User: The target is an acetyltransferase-like protein from Pseudomonadota: MTDASTHDIAARIRHDADAGPGTQGRFSVTVDDVEAELVYGRDSAGQVTILHTGVPQAIGGRGVAGELVRAALDWVRAQGLKVHTACSYSRAWVARHPEYSSLTV

The starting nanobody, numbered sequentially, is: EVQLVESGGGVVQPGGSLRLSCAASGFVSDIIVAYWYRQAAGIERELIASIADSGNAYYVDSVKGRFTISRDNSENTMYLQMNSLRAEDTGLYYCASWIRGRGSPRKFNFYWGQGTLVTVSS

The predicted pose of the binder on its target:
């Protein structure tokens, strides 16, 4: 997968924001008419938890999940928040991208 | 309906230890992340520790090295072992959790316990 391909994916990511503490939010992207998503929760102390990352098999292996995680982490950084990477994919992704480790708890 | 119930609070001298428990009851599917918060009088609740279903744990600096969060998924219970307690640790201790909702793998709910009081005094 090339950087140009993942750049196009990243540019198309949508963010359906949470409504504040105690609610969920969602990052999503459509690739070849198939939707992938990352679901997060916001707790009452303002901490973000990545609860689920889902990429259908039809569009797997193209860097979609990684771009969803990156988008969520970049947003967390912009908000001045911290994130718990509760889903296994997001935890492994941060392990491979230590420049994001200071955001994680 | 899921309920979180804390127990194990009490009065202890400085330097002492306590072990808090938080039991989840009702229909409990997957506890995704479990938390301990504390609230001193007149202050907002603060996160002090969290643990994911993987066992990865986070601690704030003020409790790091003294407190240990753990979980027993077979009992839907989490724990906070508190050692080397200080007067500043006095407060209400709340557990909280993100738990997967019924019937949908993408629906999650956040629950709070009622709190258990910890008093550290001579």
């Amino acid at each position: 997968m090339t950087d140009a391909s993942t750049h196009d994916i990243a540019a198309r990511i949508r963010h359906d924001a949470d409504a504040g503490p105690g609610t969920q939010g969602r990052f999503s992207v459509t690739v070849d008419d198939v939707e992938a998503e990352l679901v997060y929760g916001r707790d009452s102390a303002g901490q973000v938890t990545i609860l689920h990352t889902g990429v259908p098999q039809a569009i797997g292996g193209r860097g979609v999940a990684g771009e969803l995680v990156r988008a969520a982490l970049d947003w967390v950084r912009a908000q001045g928040l911290k994130v718990h990477t509760a889903c296994s994919y997001s935890r492994a992704w941060v392990a491979r991208h230590p420049e994001y480790s200071s955001l994680t708890v | 309906e899921v309920q979180l119930v804390e127990s194990g609070g009490g009065v202890v001298q400085p330097g002492g230890s306590l072990r808090l428990s938080c039991a989840a009851s009702g229909f409990v599917s997957d506890i995704i992340v479990a938390y301990w918060y504390r609230q001193a009088a007149g202050i907002e609740r603060e996160l002090i520790a969290s643990i994911a279903d993987s066992g990865n744990a986070y601690y704030v600096d003020s409790v790091k090295g003294r407190f240990t969060i753990s979980r027993d998924n077979s009992e839907n219970t989490m724990y906070l072992q508190m050692n080397s307690l200080r007067a500043e640790d006095t407060g209400l201790y709340y557990c909280a959790s993100w738990i997967r909702g019924r019937g949908s793998p993408r629906k999650f709910n956040f629950y709070w316990g009622q709190g258990t009081l910890v008093t550290v005094s001579s």

Advisor: All structures and binding effects here are computed predictions, not experimental measurements.

User: What does W98T/R106K do in the binder?

Advisor: It is predicted to bind far worse than the start, which remains the baseline. In CDR3, W98 lies against target Q24, G41, R42 and L51, while R106 forms a salt bridge with target E37. Threonine offers much less surface, and lysine keeps the charge but changes its geometry. The mutant cannot be placed reliably, and the two effects cannot be separated.

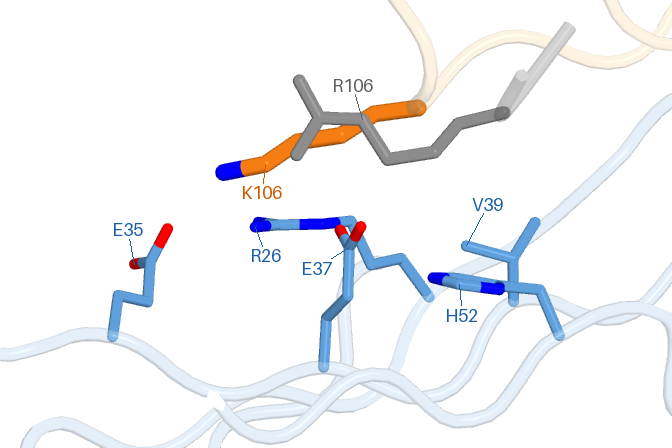
R106K near target R26, E37 and H52, with the old side chain gray, the new one orange and target residues blue. The close-ups each come from a single predicted structure, whose polar contacts are dashed; the discussion ignores those that don't recur across predictions.

User: And W98Y/F108I?

Advisor: This scores about level with the baseline and is not kept. Binder Y98 still covers target G41 and L51 and hydrogen-bonds to the backbone of T23 and R42. Binder I108 retains target L51 and the backbone bond to Q24, but leaves V39 and H52. The pose shifts and binder Y35 and Y37 lose hydrogen bonds, so gains and losses may cancel.

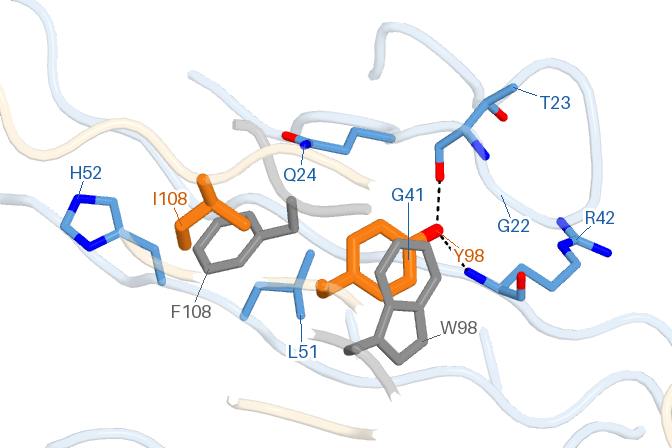
W98Y/F108I with target T23, Q24, G41, R42 and L51.

User: What about A57T/F110Y?

Advisor: It is expected to enhance affinity and becomes the baseline. In CDR3, F110 touches target D43; tyrosine also reaches target G22 and S44 and hydrogen-bonds to the latter. Its hydroxyl plausibly suits this polar edge. Binder position 57 makes no lasting contact either way, though its effect is not isolated.

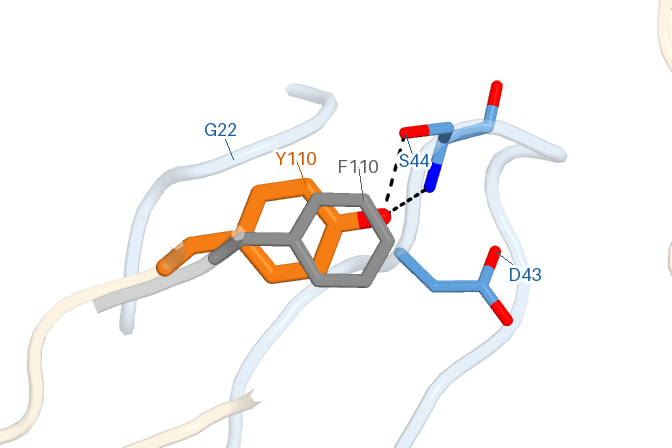
F110Y beside target G22, D43 and S44.

User: How does V33Y/R106L fare?

Advisor: It scores far below the baseline. V33 in CDR1 only grazes target T49, L51, H84 and A86, and tyrosine may be too large there. Leucine at binder 106 cannot form the salt bridge to target E37. Either could matter, as no dependable bound structure emerges.

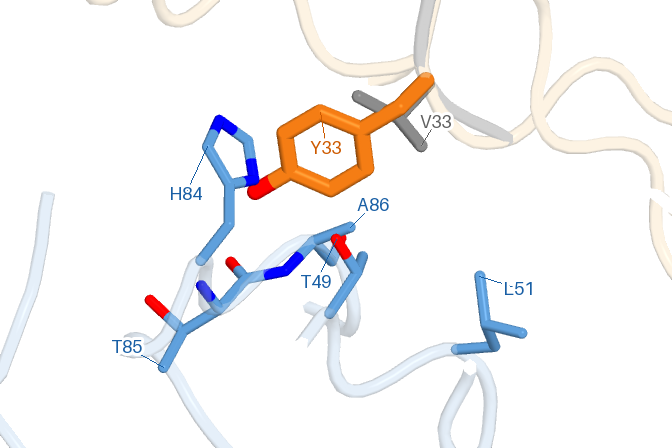
V33Y overlaid on the earlier pose, near target T49, L51 and H84.

User: And A52I/R102P?

Advisor: This mutant is predicted to bind better, and both replacements carry forward. In CDR2, A52 touches target A86, and the larger isoleucine also reaches R91, perhaps filling spare room, although binder N56 loses its contact with that arginine. Position 102 in CDR3 has no steady contact before or after; proline might stiffen the loop.

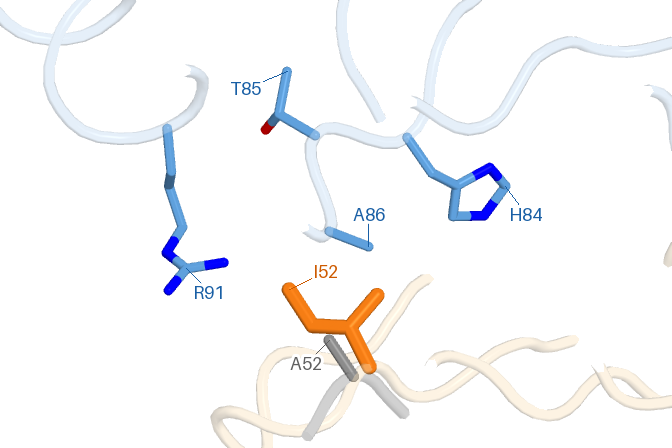
A52I with target H84, A86 and R91.

User: What happens with I32Y/I52P/Y58T/F108L?

Advisor: Predicted affinity falls sharply, and the baseline stands. The replacements disturb nonpolar contacts in every CDR: binder I32 with target L51, I52 with A86 and R91, Y58 with V105, and F108 with V39, L51 and H52. Proline could also distort CDR2, but without a reliable pose the cause stays open.

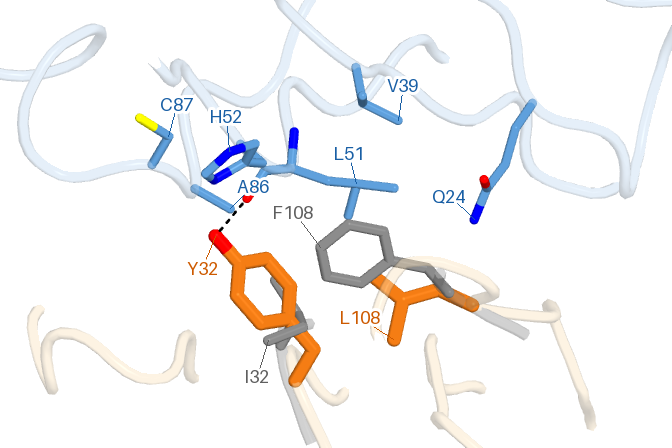
F108L and I32Y near target Q24, V39, L51 and H52.

User: And Y35S/Y58F/R106S/F108E?

Advisor: It is predicted to bind far worse, with no clear placement. Serines are probably too short to preserve binder Y35's hydrogen bond to target T49 or R106's reach to target E37. Glutamate at 108 brings charge toward the hydrophobic target V39 and L51. Y58F keeps the ring that meets target V105, but cannot be judged separately.

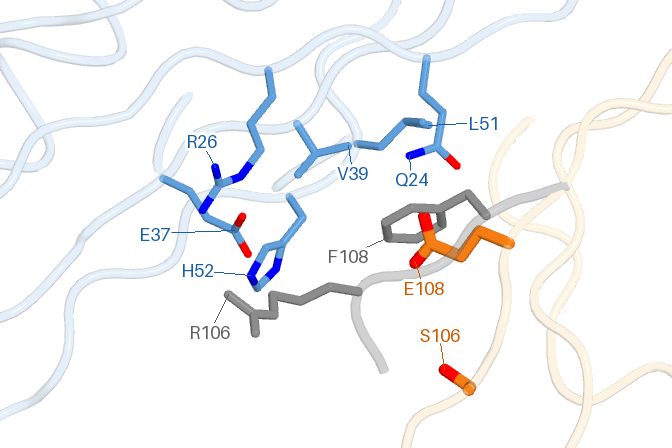
F108E and R106S overlaid on the earlier pose, with target E37, V39, L51 and H52.

User: What does W98M/N109H do?

Advisor: It is expected to reduce affinity greatly. Binder W98 spreads across target G22, T23, Q24, G41, R42 and L51, whereas binder N109 has no stable partner. Glycines leave a strand's backbone open to a flat ring, which flexible methionine may replace poorly. The mutant's own contacts are uncertain.

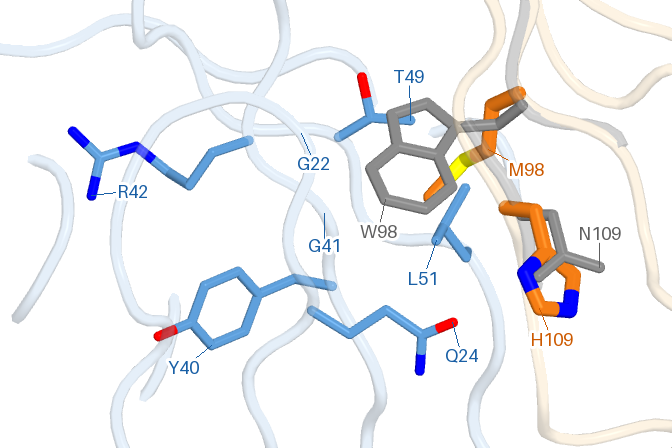
W98M/N109H overlaid on the earlier pose, near target G22, Q24, G41 and L51.

User: How about A34M/D53N/G101A/F108I?

Advisor: This scores above the baseline and replaces it. Binder I108 keeps target L51 and the backbone bond to Q24 while giving up V39 and H52. Binder N53 newly brushes target A86 and R91, and positions 34 and 101 still make no steady contact. Elsewhere, binder Y35 gains a hydrogen bond to target D43, binder Y37 switches to that residue's backbone, and framework L47 meets target S44. These adjustments may help, but no single replacement earns the credit.

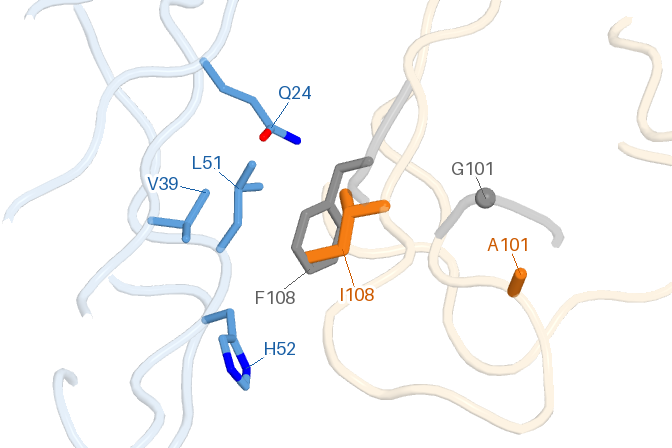
F108I and G101A with target Q24, V39, L51 and H52.

User: And I52L/Y58W?

Advisor: The pair is predicted to bind worse and is dropped. Leucine at 52 touches target H84 and A86 just as isoleucine does. Tryptophan at 58 keeps target V105 but loses tyrosine's contact with Q47, and binder V33 parts from target T49. The bulkier ring may fit less well.

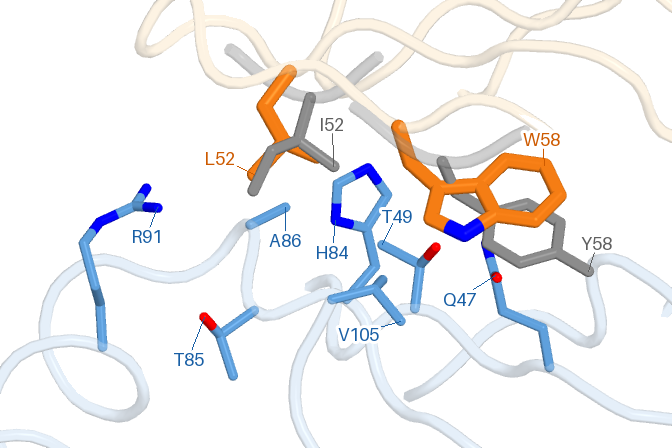
I52L/Y58W beside target Q47, H84, A86 and V105.

User: What about N56M/W98N?

Advisor: It scores far below the baseline. Binder N56 only skims target H84 and V105, so the likelier cause is trading W98's broad cover of the target strands for a small polar amide. That fits the threonine and methionine mutants, although none isolates position 98 or gives a trustworthy pose.

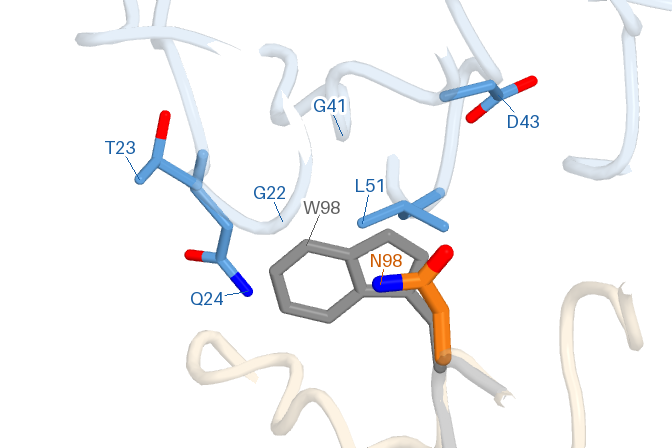
W98N overlaid on the earlier pose, with target G22, Q24, G41 and L51.

User: And Y35D/N53E?

Advisor: A large reduction in affinity is expected. Y35 in CDR1 rests against target D43 and hydrogen-bonds to it; aspartate would remove the ring and set like charges together. Binder N53 only lightly meets target A86 and R91. Repulsion at position 35 is plausible, but the mutant's placement is unresolved.

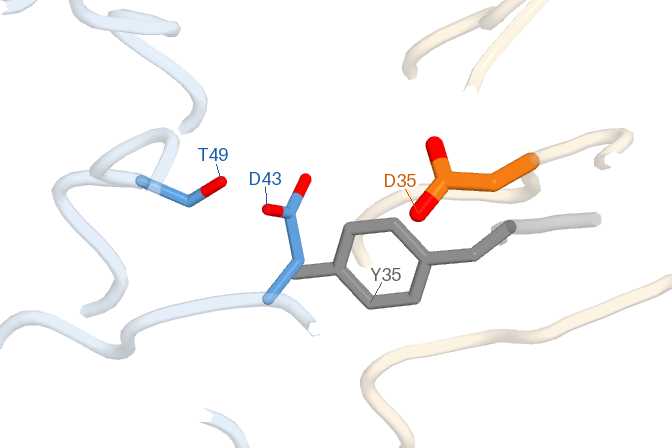
Y35D near target D43 and T49.

User: How does V33Q/I52F/S54T/N56T compare?

Advisor: It is predicted to bind far worse. Binder V33 sits against target T49, I52 against H84 and A86, and S54 against R91, while binder N56 is peripheral. Each replacement adds length, bulk or branching, so crowding is possible, though there is no firm pose to confirm it.

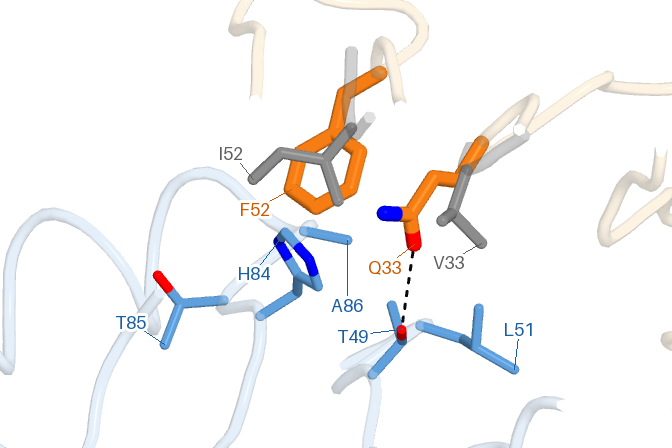
I52F and V33Q with target T49, L51, H84 and A86.

User: And I32S/Y58E?

Advisor: This mutant scores far below the baseline and has no well-defined binding mode. Binder I32 covers target L51, and binder Y58 lies along target Q47 and V105. Small, polar serine and charged glutamate are probably poor partners for that leucine and valine.

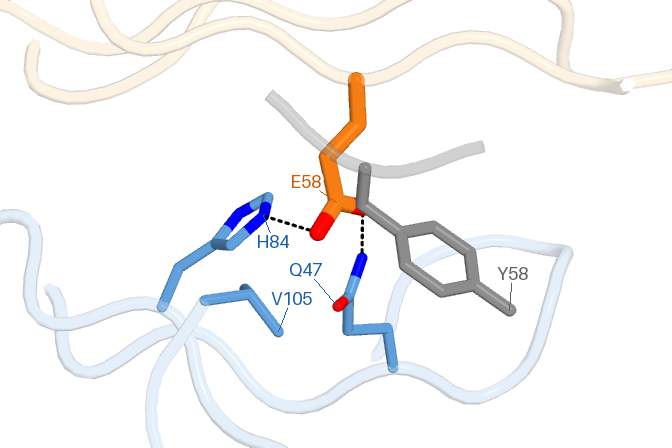
Y58E beside target Q47, H84 and V105.

User: What does I52L/Y110R do?

Advisor: Predicted affinity is essentially unchanged, so the baseline stays. Binder L52 preserves the contacts with target H84 and A86. In this baseline Y110 only rests on target G22, and arginine does likewise. Binder V33 again loses target T49, here without evident cost, which points toward Y58W as the problem in I52L/Y58W.

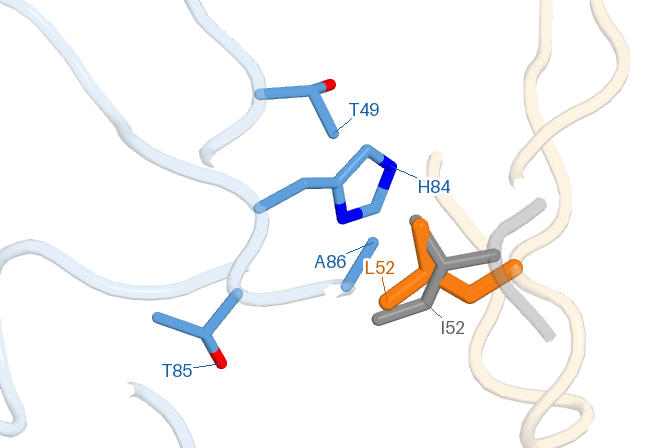
I52L with target T49, H84 and A86.

User: And V33Y/S50L/S54N/R106Y?

Advisor: It is expected to reduce affinity severely. Leucine cannot make the side-chain hydrogen bonds available to S50 in CDR2, which bonds to target Q47 and H84, and tyrosine at 106 cannot form a salt bridge with target E37. Binder positions 33 and 54 also grow beside target T49 and R91. No convincing pose distinguishes these effects.

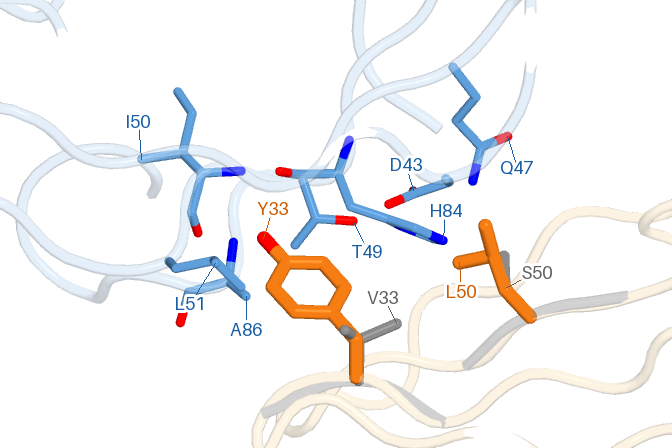
V33Y and S50L overlaid on the earlier pose, near target Q47, T49 and H84.

User: What about S50L/R106K?

Advisor: This scores far below the baseline. Binder L50 touches target H84 but loses serine's hydrogen bonds to it and Q47. Binder K106 hardly reaches target E37, suggesting that positive charge alone does not replace arginine's longer, forked side chain. Binder R100 also loses its bond to the target L51 backbone, and binder V33 and I52 lose some packing. Either replacement, or both, could be responsible.

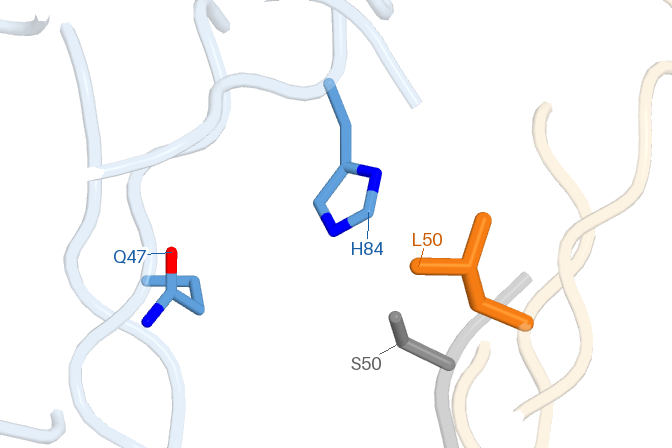
S50L beside target Q47 and H84.

User: And S50N/S54R/R100W/I108W?

Advisor: It is predicted to bind far worse, with no settled pose. The replacements put at risk binder S50's bonds to target Q47 and H84 and R100's bond to the target L51 backbone. Arginine at 54 may repel target R91, and tryptophan at 108 may crowd target L51.

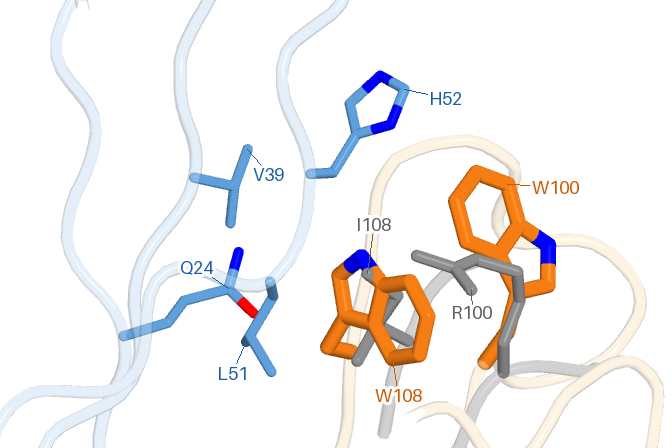
I108W and R100W with target Q24, V39, L51 and H52.

User: Which design is best overall?

Advisor: The one carrying A34M/A52I/D53N/A57T/G101A/R102P/F108I/F110Y. It is predicted to bind far better than the start, and its interface is modelled with confidence.

Its sequence is: EVQLVESGGGVVQPGGSLRLSCAASGFVSDIIVMYWYRQAAGIERELIASIINSGNTYYVDSVKGRFTISRDNSENTMYLQMNSLRAEDTGLYYCASWIRAPGSPRKINYYWGQGTLVTVSS

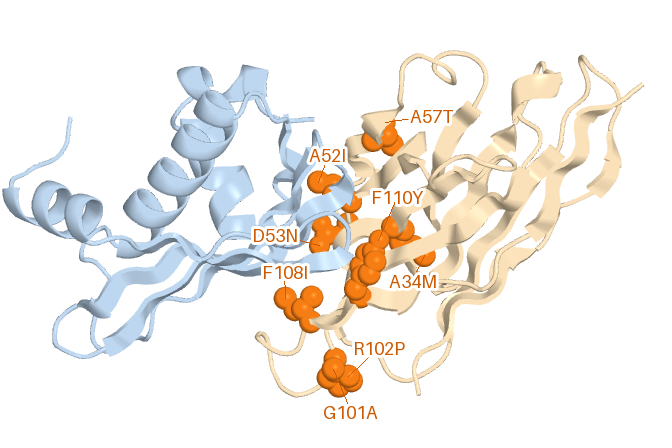
The final complex, with the target pale blue, the binder pale orange and side chains that differ from the start as orange spheres.

User: What does this target want from a binder?

Advisor: The predictions favor an aromatic ring at binder 98 over target G22 and G41, and hydrophobic side chains at binder 32 and 108 around target L51. They also favor compact valine at 33, isoleucine or leucine at 52 against target H84 and A86, and tyrosine at 58 against target Q47 and V105.

Around that packing, they favor specific polar partners: binder Y35 and Y37 for target D43, S50 for Q47 and H84, R100 for the L51 backbone, and R106 for E37. Binder 110 appears to accept tyrosine or arginine.

They argue against removing the ring at 98, replacing arginine at 106, adding bulk at 33 or 50, and placing acids beside target D43 or the hydrophobic patches. Because every mutant combines replacements, these preferences remain inferences.